Q: What is the target?

A: It is a RelE/ParE family toxin from a type II toxin-antitoxin system of Flavobacteriaceae. The site is mostly helical, with a short stretch of strand, and mixes hydrophobic and charged side chains.

Q: Here is the target sequence: MSNDRYSIFWTSIAKQSYVNELDFIKYKWNLKEVEKFMHMVEHQLSLLSNNVLQGRLSVKTGIYKLMISKQTSLFYVYRKDKKQIDLLLFWNNSKNPKALKNLLSKFKS

And here is the starting binder, an antibody Fv: VH: QVQLVQSGAEVKKPGASVKVSCKAFGYTFTDYQIHWVRQAPGQGLEWVGWIDPKEGNTNYAQKFQGRVTMTRDTSISTAYMELSRLRSDDTAVYYCARSPPLNHGMNIWGQGTMVTVSS VL: DIQMTQSPSSVSASVGDRVTIACRASESSNSLLNWYQQRPGKAPQLLIYAYKILQSGVPSRFSGSGSGTDFTLTINSLQPEDFATYYCQQSNGGTFTFGGGTKLEIK

Computed backbone of the complex, before any changes:
Amino acid sequence: MSNDRYSIFWTSIAKQSYVNELDFIKYKWNLKEVEKFMHMVEHQLSLLSNNVLQGRLSVKTGIYKLMISKQTSLFYVYRKDKKQIDLLLFWNNSKNPKALKNLLSKFKS
Amino acid sequence: QVQLVQSGAEVKKPGASVKVSCKAFGYTFTDYQIHWVRQAPGQGLEWVGWIDPKEGNTNYAQKFQGRVTMTRDTSISTAYMELSRLRSDDTAVYYCARSPPLNHGMNIWGQGTMVTVSS
Amino acid sequence: DIQMTQSPSSVSASVGDRVTIACRASESSNSLLNWYQQRPGKAPQLLIYAYKILQSGVPSRFSGSGSGTDFTLTINSLQPEDFATYYCQQSNGGTFTFGGGTKLEIK
């Protein structure tokens, strides 16, 4: 359909942090909420892949931020040479923002 | 309550085709992928492919590319797998299974459909 | 294409034993590995998804762990109903691969 579709690449950190979010949701609530979150992520990634949605860009780091839910943010970058989006990190918004800033500074370069 | 019910056993000759059905109950059919997995007698599990019922898009294991077609009818919450040009080593139990997106496991399985291919 | 190698291919154990089953992927592609139990004559059932999250209704004697290419399923204090074949499963690029299975037999 669209020739401008981006492929989605999951980094190892993105995979592990995503699993950590599933585990948090299961602990805090239940498996029904885990399934809702899974569907929400799939939907948002589809919108990103089709250029329907774009997160907020940090010009300083070149990293985009997308709020998946009130509790979880997704950080990602474009690889325009590969027509690809690299998922970097699923972040639990209740965690220390100082730790997030430190972690994101390591993705710069 | 939440379940997948498959069509009955089939006996086929080499060169024929078989179409197995999988009817979903108790959940929103279009919210989950349907996978097909087969198991030859005494053997392990072998993934055949999946269909996303919402859009009807599919992905097949390389081994089955060109011989398998997966379809669905959302009006009756039913998925289908058709395997053509059957040979004796296609003899197996064929399962359908429901999966949430992003490889979170096949969490509901049908009872299986035995397909026997013999001359 | 990910190859999934399970070990051991079979194991004999007694009720009350602790058993560990290993699954190794040929390449590190994701940490979303799943475990299934299949009792004789029955369809497989999901035990663990996302390598460590127990499916609803699965007893706490089951646990999953691992990282990268190496994953384990541990069953503490085996029960009679645990004698079955166990499969790991992973995906890469939208294709899915099962391990060869580990048959757990009563000693």

How should I read the positions and outcomes?

A: H: and L: mark the binder's heavy and light chains, and residues without a prefix belong to the target. Numbering is sequential along each chain. All structures and binding changes are computed, not measured.

Q: Does the binder bind the target better with L:I53S?

A: No, it is predicted to bind worse. In CDR-L2, L:Ile53 rests against Leu22, Asp23 and Lys26. The variant cannot be placed reliably, but a small, polar serine probably gives up that nonpolar contact. The starting design remains the incumbent, the best so far.

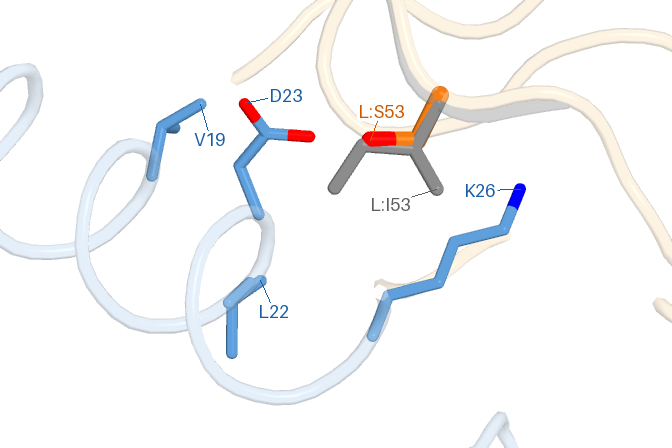
L:I53S overlaid on the earlier pose near Val19, Leu22, Asp23 and Lys26, with the old side chain gray, the new one orange and target residues blue. The close-ups each come from a single predicted structure, whose polar contacts are dashed; the description keeps to bonds found in a majority of the models.

Q: Would H:Y32L be considered an affinity-maturing change?

A: No, it erodes predicted affinity. H:Tyr32, in CDR-H1, forms a hydrogen bond with Glu35. Leucine's position is uncertain, but it has no hydroxyl to offer the carboxylate, which may account for the loss.

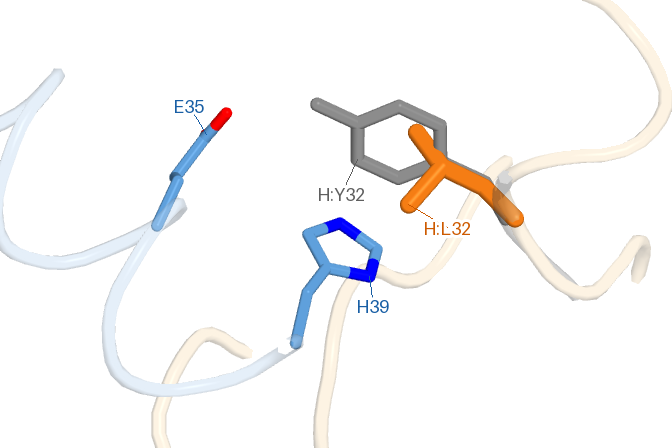
H:Y32L overlaid on the earlier pose, beside Glu35 and His39.

Q: True or false: the H:P101Y variant and the incumbent bind about equally.

A: False; the variant is predicted to bind worse. H:Pro101, in CDR-H3, lies against Met38, His39 and Glu42. No dependable arrangement emerges with tyrosine, which may be too bulky for this helical surface and also removes proline's restraint on the loop.

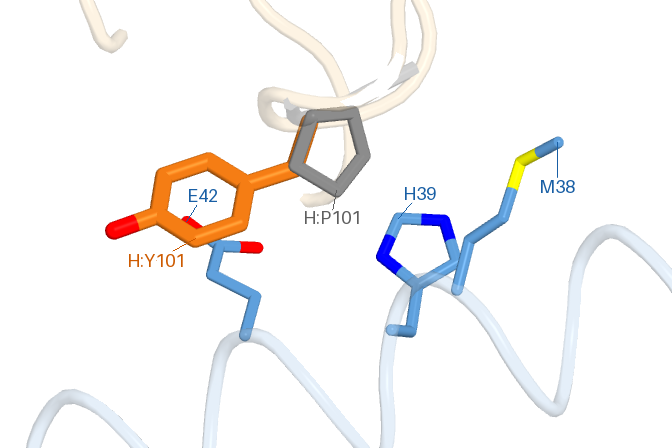
H:P101Y overlaid on the earlier pose, with Met38, His39 and Glu42.

Q: Could L:A50L boost binding?

A: No, it is expected to reduce binding. L:Ala50, in CDR-L2, already reaches Val19 with only a methyl group. The variant's geometry is unresolved, but there may be too little room for leucine.

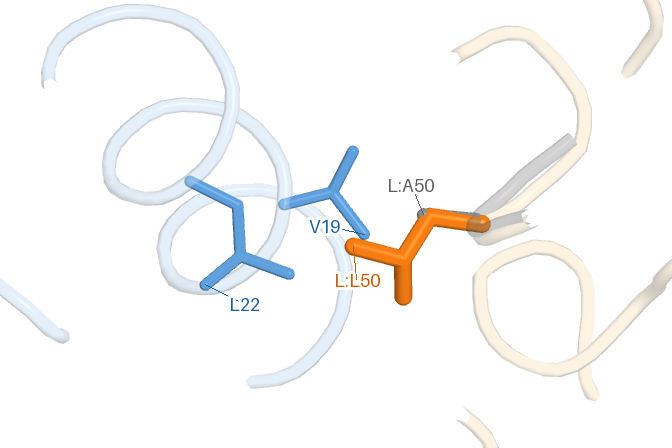
L:A50L overlaid on the earlier pose, near Val19 and Leu22.

Q: How would H:L102V change engagement with the target?

A: It weakens modelled engagement. H:Leu102, in CDR-H3, meets the hydrophobic Trp10 and Val41. Valine is also nonpolar but shorter, so it may fail to reach them, though the predicted complex is too uncertain to confirm this.

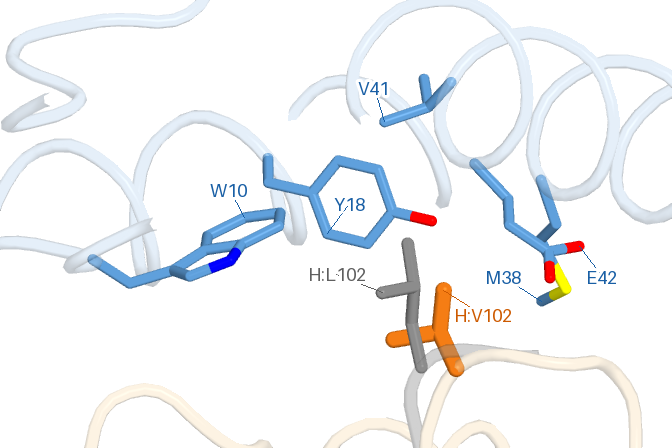
H:L102V overlaid on the earlier pose, among Trp10, Tyr18, Met38, Val41 and Glu42.

Q: Does the binder do better with L:L32F?

A: Yes, predicted binding is better. In CDR-L1, L:Leu32 touches Tyr18, whereas L:Phe32 also reaches Trp10, Lys15 and Val19. The broad ring probably covers this aromatic and aliphatic patch more fully. Elsewhere, H:Tyr32 settles against Glu35. This variant becomes the incumbent.

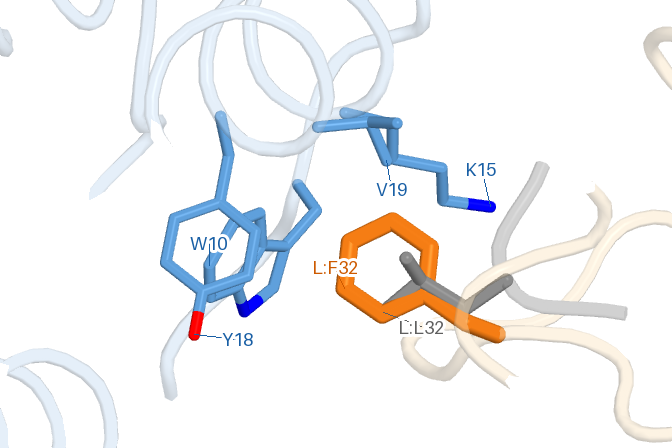
L:L32F with Trp10, Lys15, Tyr18 and Val19.

Q: Would L:I53R mature affinity?

A: No, predicted affinity falls sharply. In the incumbent, L:Ile53 sits against Val19 and Leu22. Arginine has no trustworthy placement, but its charge seems ill suited to those nonpolar neighbors and to nearby Lys26. Together with the serine result, this suggests a need for a hydrophobic side chain.

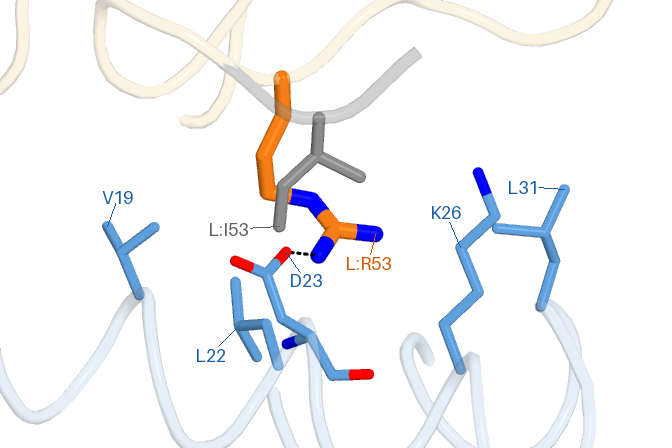
L:I53R with Val19, Leu22, Asp23, Lys26 and Leu31 of the target.

Q: Suppose I claim that the L:S31W variant and the incumbent bind about equally. Is that true?

A: It is false; computed binding is worse. L:Ser31, in CDR-L1, only grazes Lys15. Tryptophan might crowd this spot, but the variant's arrangement is unclear and the contacts do not settle the cause.

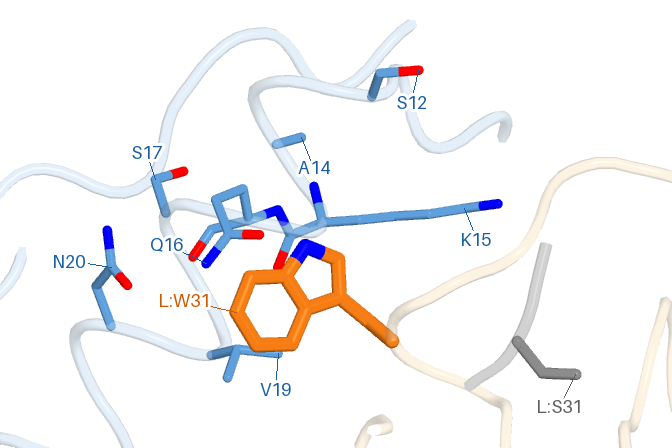
L:S31W overlaid on the earlier pose, near residues including Lys15, Gln16 and Val19.

Q: Could H:L102H tighten the binder's hold?

A: No, it is predicted to loosen it greatly. H:Leu102 now lies against Val41 and Glu42. The variant yields no reliable binding geometry; plausibly, a flat, polar imidazole is a poor substitute for leucine's branched hydrocarbon.

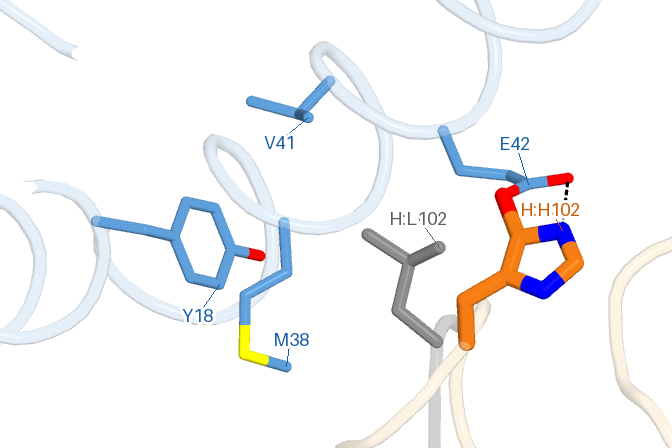
H:L102H with Tyr18, Met38, Val41 and Glu42.

Q: How would L:K52R affect engagement?

A: It strengthens predicted engagement. L:Lys52, in CDR-L2, contacts Val19 and forms a salt bridge with Asp23. L:Arg52 keeps both and adds a hydrogen bond to Asn20, so the gain may come from a guanidinium group that can serve neighboring polar partners at once. H:Leu102 also gains contact with Tyr18, and L:Ile53 with Asp23. The replacement joins L:L32F in the incumbent.

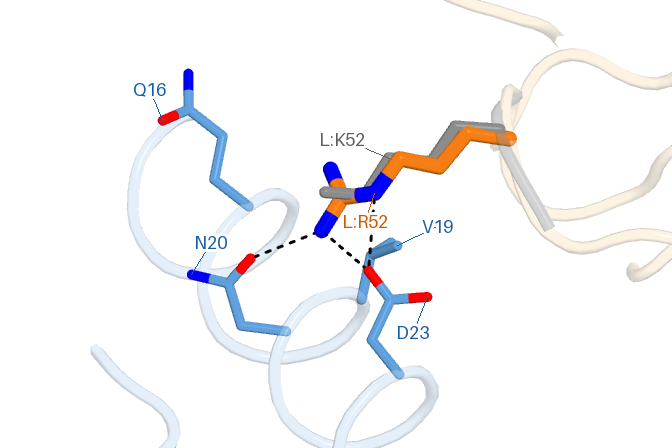
L:K52R with Gln16, Val19, Asn20 and Asp23.

Q: Is binding better with L:F32P?

A: No, it is predicted to be far worse. L:Phe32 spans Trp10, Lys15, Tyr18 and Val19. The proline variant cannot be positioned with confidence, but its small ring is unlikely to cover that patch and may distort CDR-L1. The order of phenylalanine, leucine, then proline fits a preference for broad nonpolar coverage.

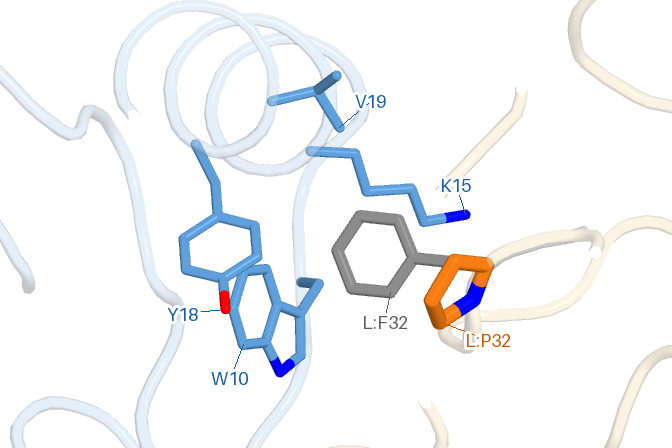
L:F32P with Trp10, Lys15, Tyr18 and Val19.

Q: Would L:Y51D count as affinity maturation?

A: No, computed affinity stays about flat. L:Tyr51, in CDR-L2, touches Val19, while aspartate finds no lasting partner. The hydrogen bonds from L:Asn30 to the backbone of Ile8 and Trp10 also disappear. The contacts do not explain why these losses cost so little. The incumbent keeps its tyrosine.

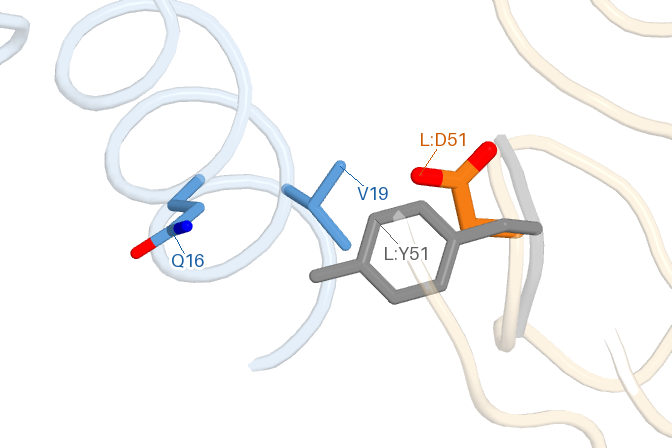
L:Y51D with Gln16 and Val19.

Q: True or false: the H:P100L variant binds about as well as the incumbent.

A: False; it is predicted to bind far better. H:Pro100, in CDR-H3, has no consistent contact in the incumbent, whereas H:Leu100 nestles against Glu35 and Met38. Leucine's longer reach probably suits methionine and the carbon stem of glutamate. The backbone of H:Leu102 also gains a hydrogen bond to Glu42, perhaps because removing proline lets the loop adjust. This variant is the new incumbent.

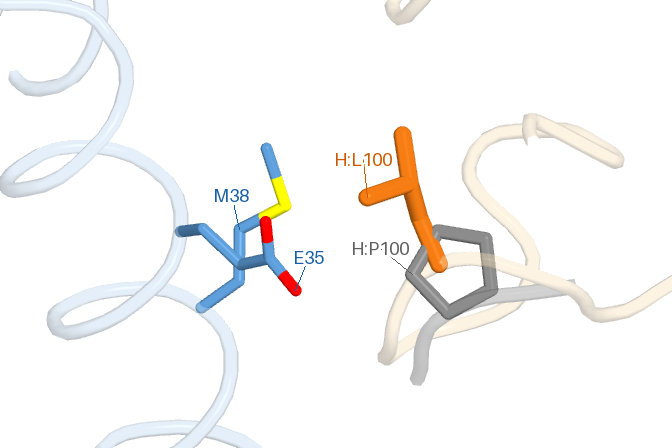
H:P100L with Glu35 and Met38.

Q: Could L:A50R boost binding to the target?

A: No, a large drop is predicted. L:Ala50 still sits against Val19, and where arginine would go is uncertain. Since both nonpolar leucine and charged arginine fare worse, limited space is the likely shared cause, with charge perhaps adding to the penalty.

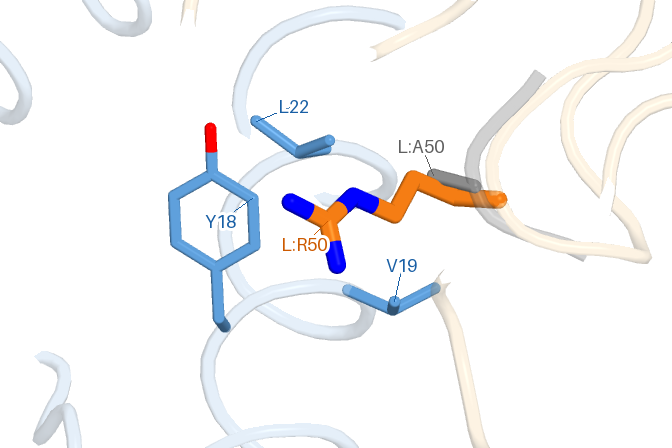
L:A50R with Tyr18, Val19 and Leu22.

Q: What would H:D52N do to engagement?

A: It leaves modelled engagement about unchanged. Neither the incumbent's H:Asp52, in CDR-H2, nor the asparagine makes a persistent contact with the target, which may be why removing the charge matters little. The replacement is not carried forward.

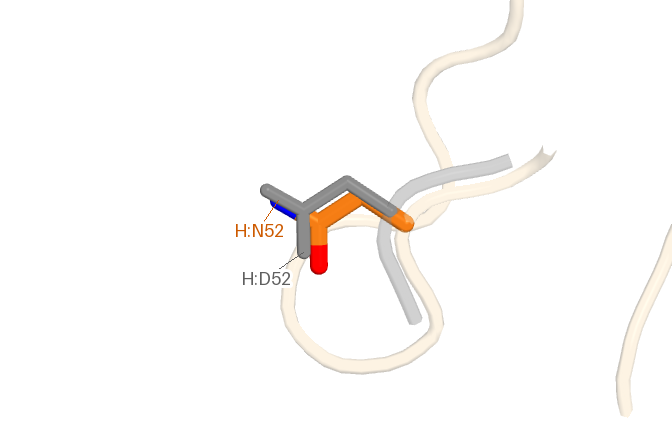
H:D52N, with no target residue close enough to be drawn.

Q: Does the present incumbent bind better with H:L102H?

A: No, predicted binding is worse. H:Leu102 here touches Trp10, Tyr18, Val41 and Glu42, and its backbone hydrogen-bonds to Glu42. Histidine only leans against Glu42, losing that bond and the hydrophobic partners. As with the earlier valine and histidine variants, the position appears to need both leucine's length and its nonpolar character.

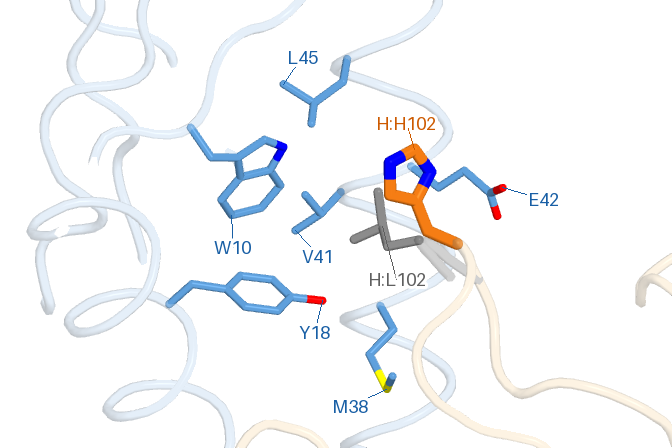
H:L102H with Trp10, Tyr18, Met38, Val41, Glu42 and Leu45.

Q: Which design is best overall?

A: The one carrying L:L32F, L:K52R and H:P100L. It is predicted to bind far better than the start, and its interface is modelled with confidence. Its sequence is: VH: QVQLVQSGAEVKKPGASVKVSCKAFGYTFTDYQIHWVRQAPGQGLEWVGWIDPKEGNTNYAQKFQGRVTMTRDTSISTAYMELSRLRSDDTAVYYCARSLPLNHGMNIWGQGTMVTVSS VL: DIQMTQSPSSVSASVGDRVTIACRASESSNSFLNWYQQRPGKAPQLLIYAYRILQSGVPSRFSGSGSGTDFTLTINSLQPEDFATYYCQQSNGGTFTFGGGTKLEIK

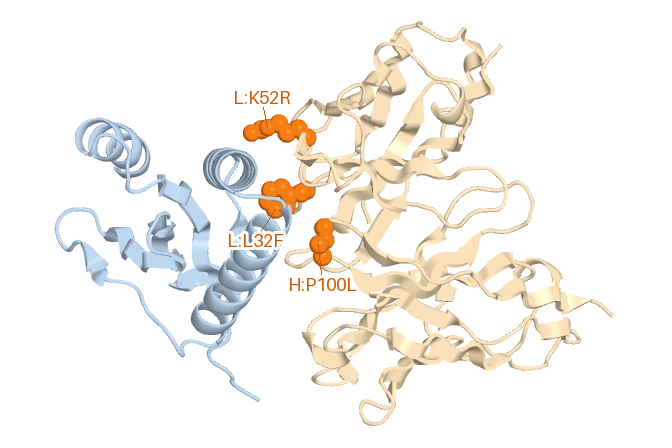
The whole final complex, with the target pale blue, the binder pale orange and the side chains that differ from the start as orange spheres.

Q: What does this target want from a binder?

A: The predictions favor well-fitted hydrophobic side chains from CDR-H3, CDR-L1 and CDR-L2. These are an aromatic L:Phe32 over Trp10, Tyr18 and Val19, H:Leu100 against Glu35 and Met38, H:Leu102 reaching Trp10, Tyr18 and Val41, and L:Ile53 on Val19 and Leu22. Beside them, the compact L:Ala50 and H:Pro101 do better than the larger residues tried.

They also favor matched polar partners, with L:Arg52 engaging Asn20 and Asp23, and H:Tyr32 hydrogen-bonding to Glu35 and His39. The final model also has a salt bridge from H:Arg98 to Glu35 and a hydrogen bond from H:His104 to Tyr18, though no variant tests those residues. L:Tyr51 and H:Asp52 each tolerate the one replacement tried.

The predictions argue against adding bulk at L:Ala50, L:Ser31 or H:Pro101, putting polar or charged groups at L:Ile53, making H:Leu102 shorter or more polar, and replacing L:Phe32 with proline or H:Tyr32 with leucine.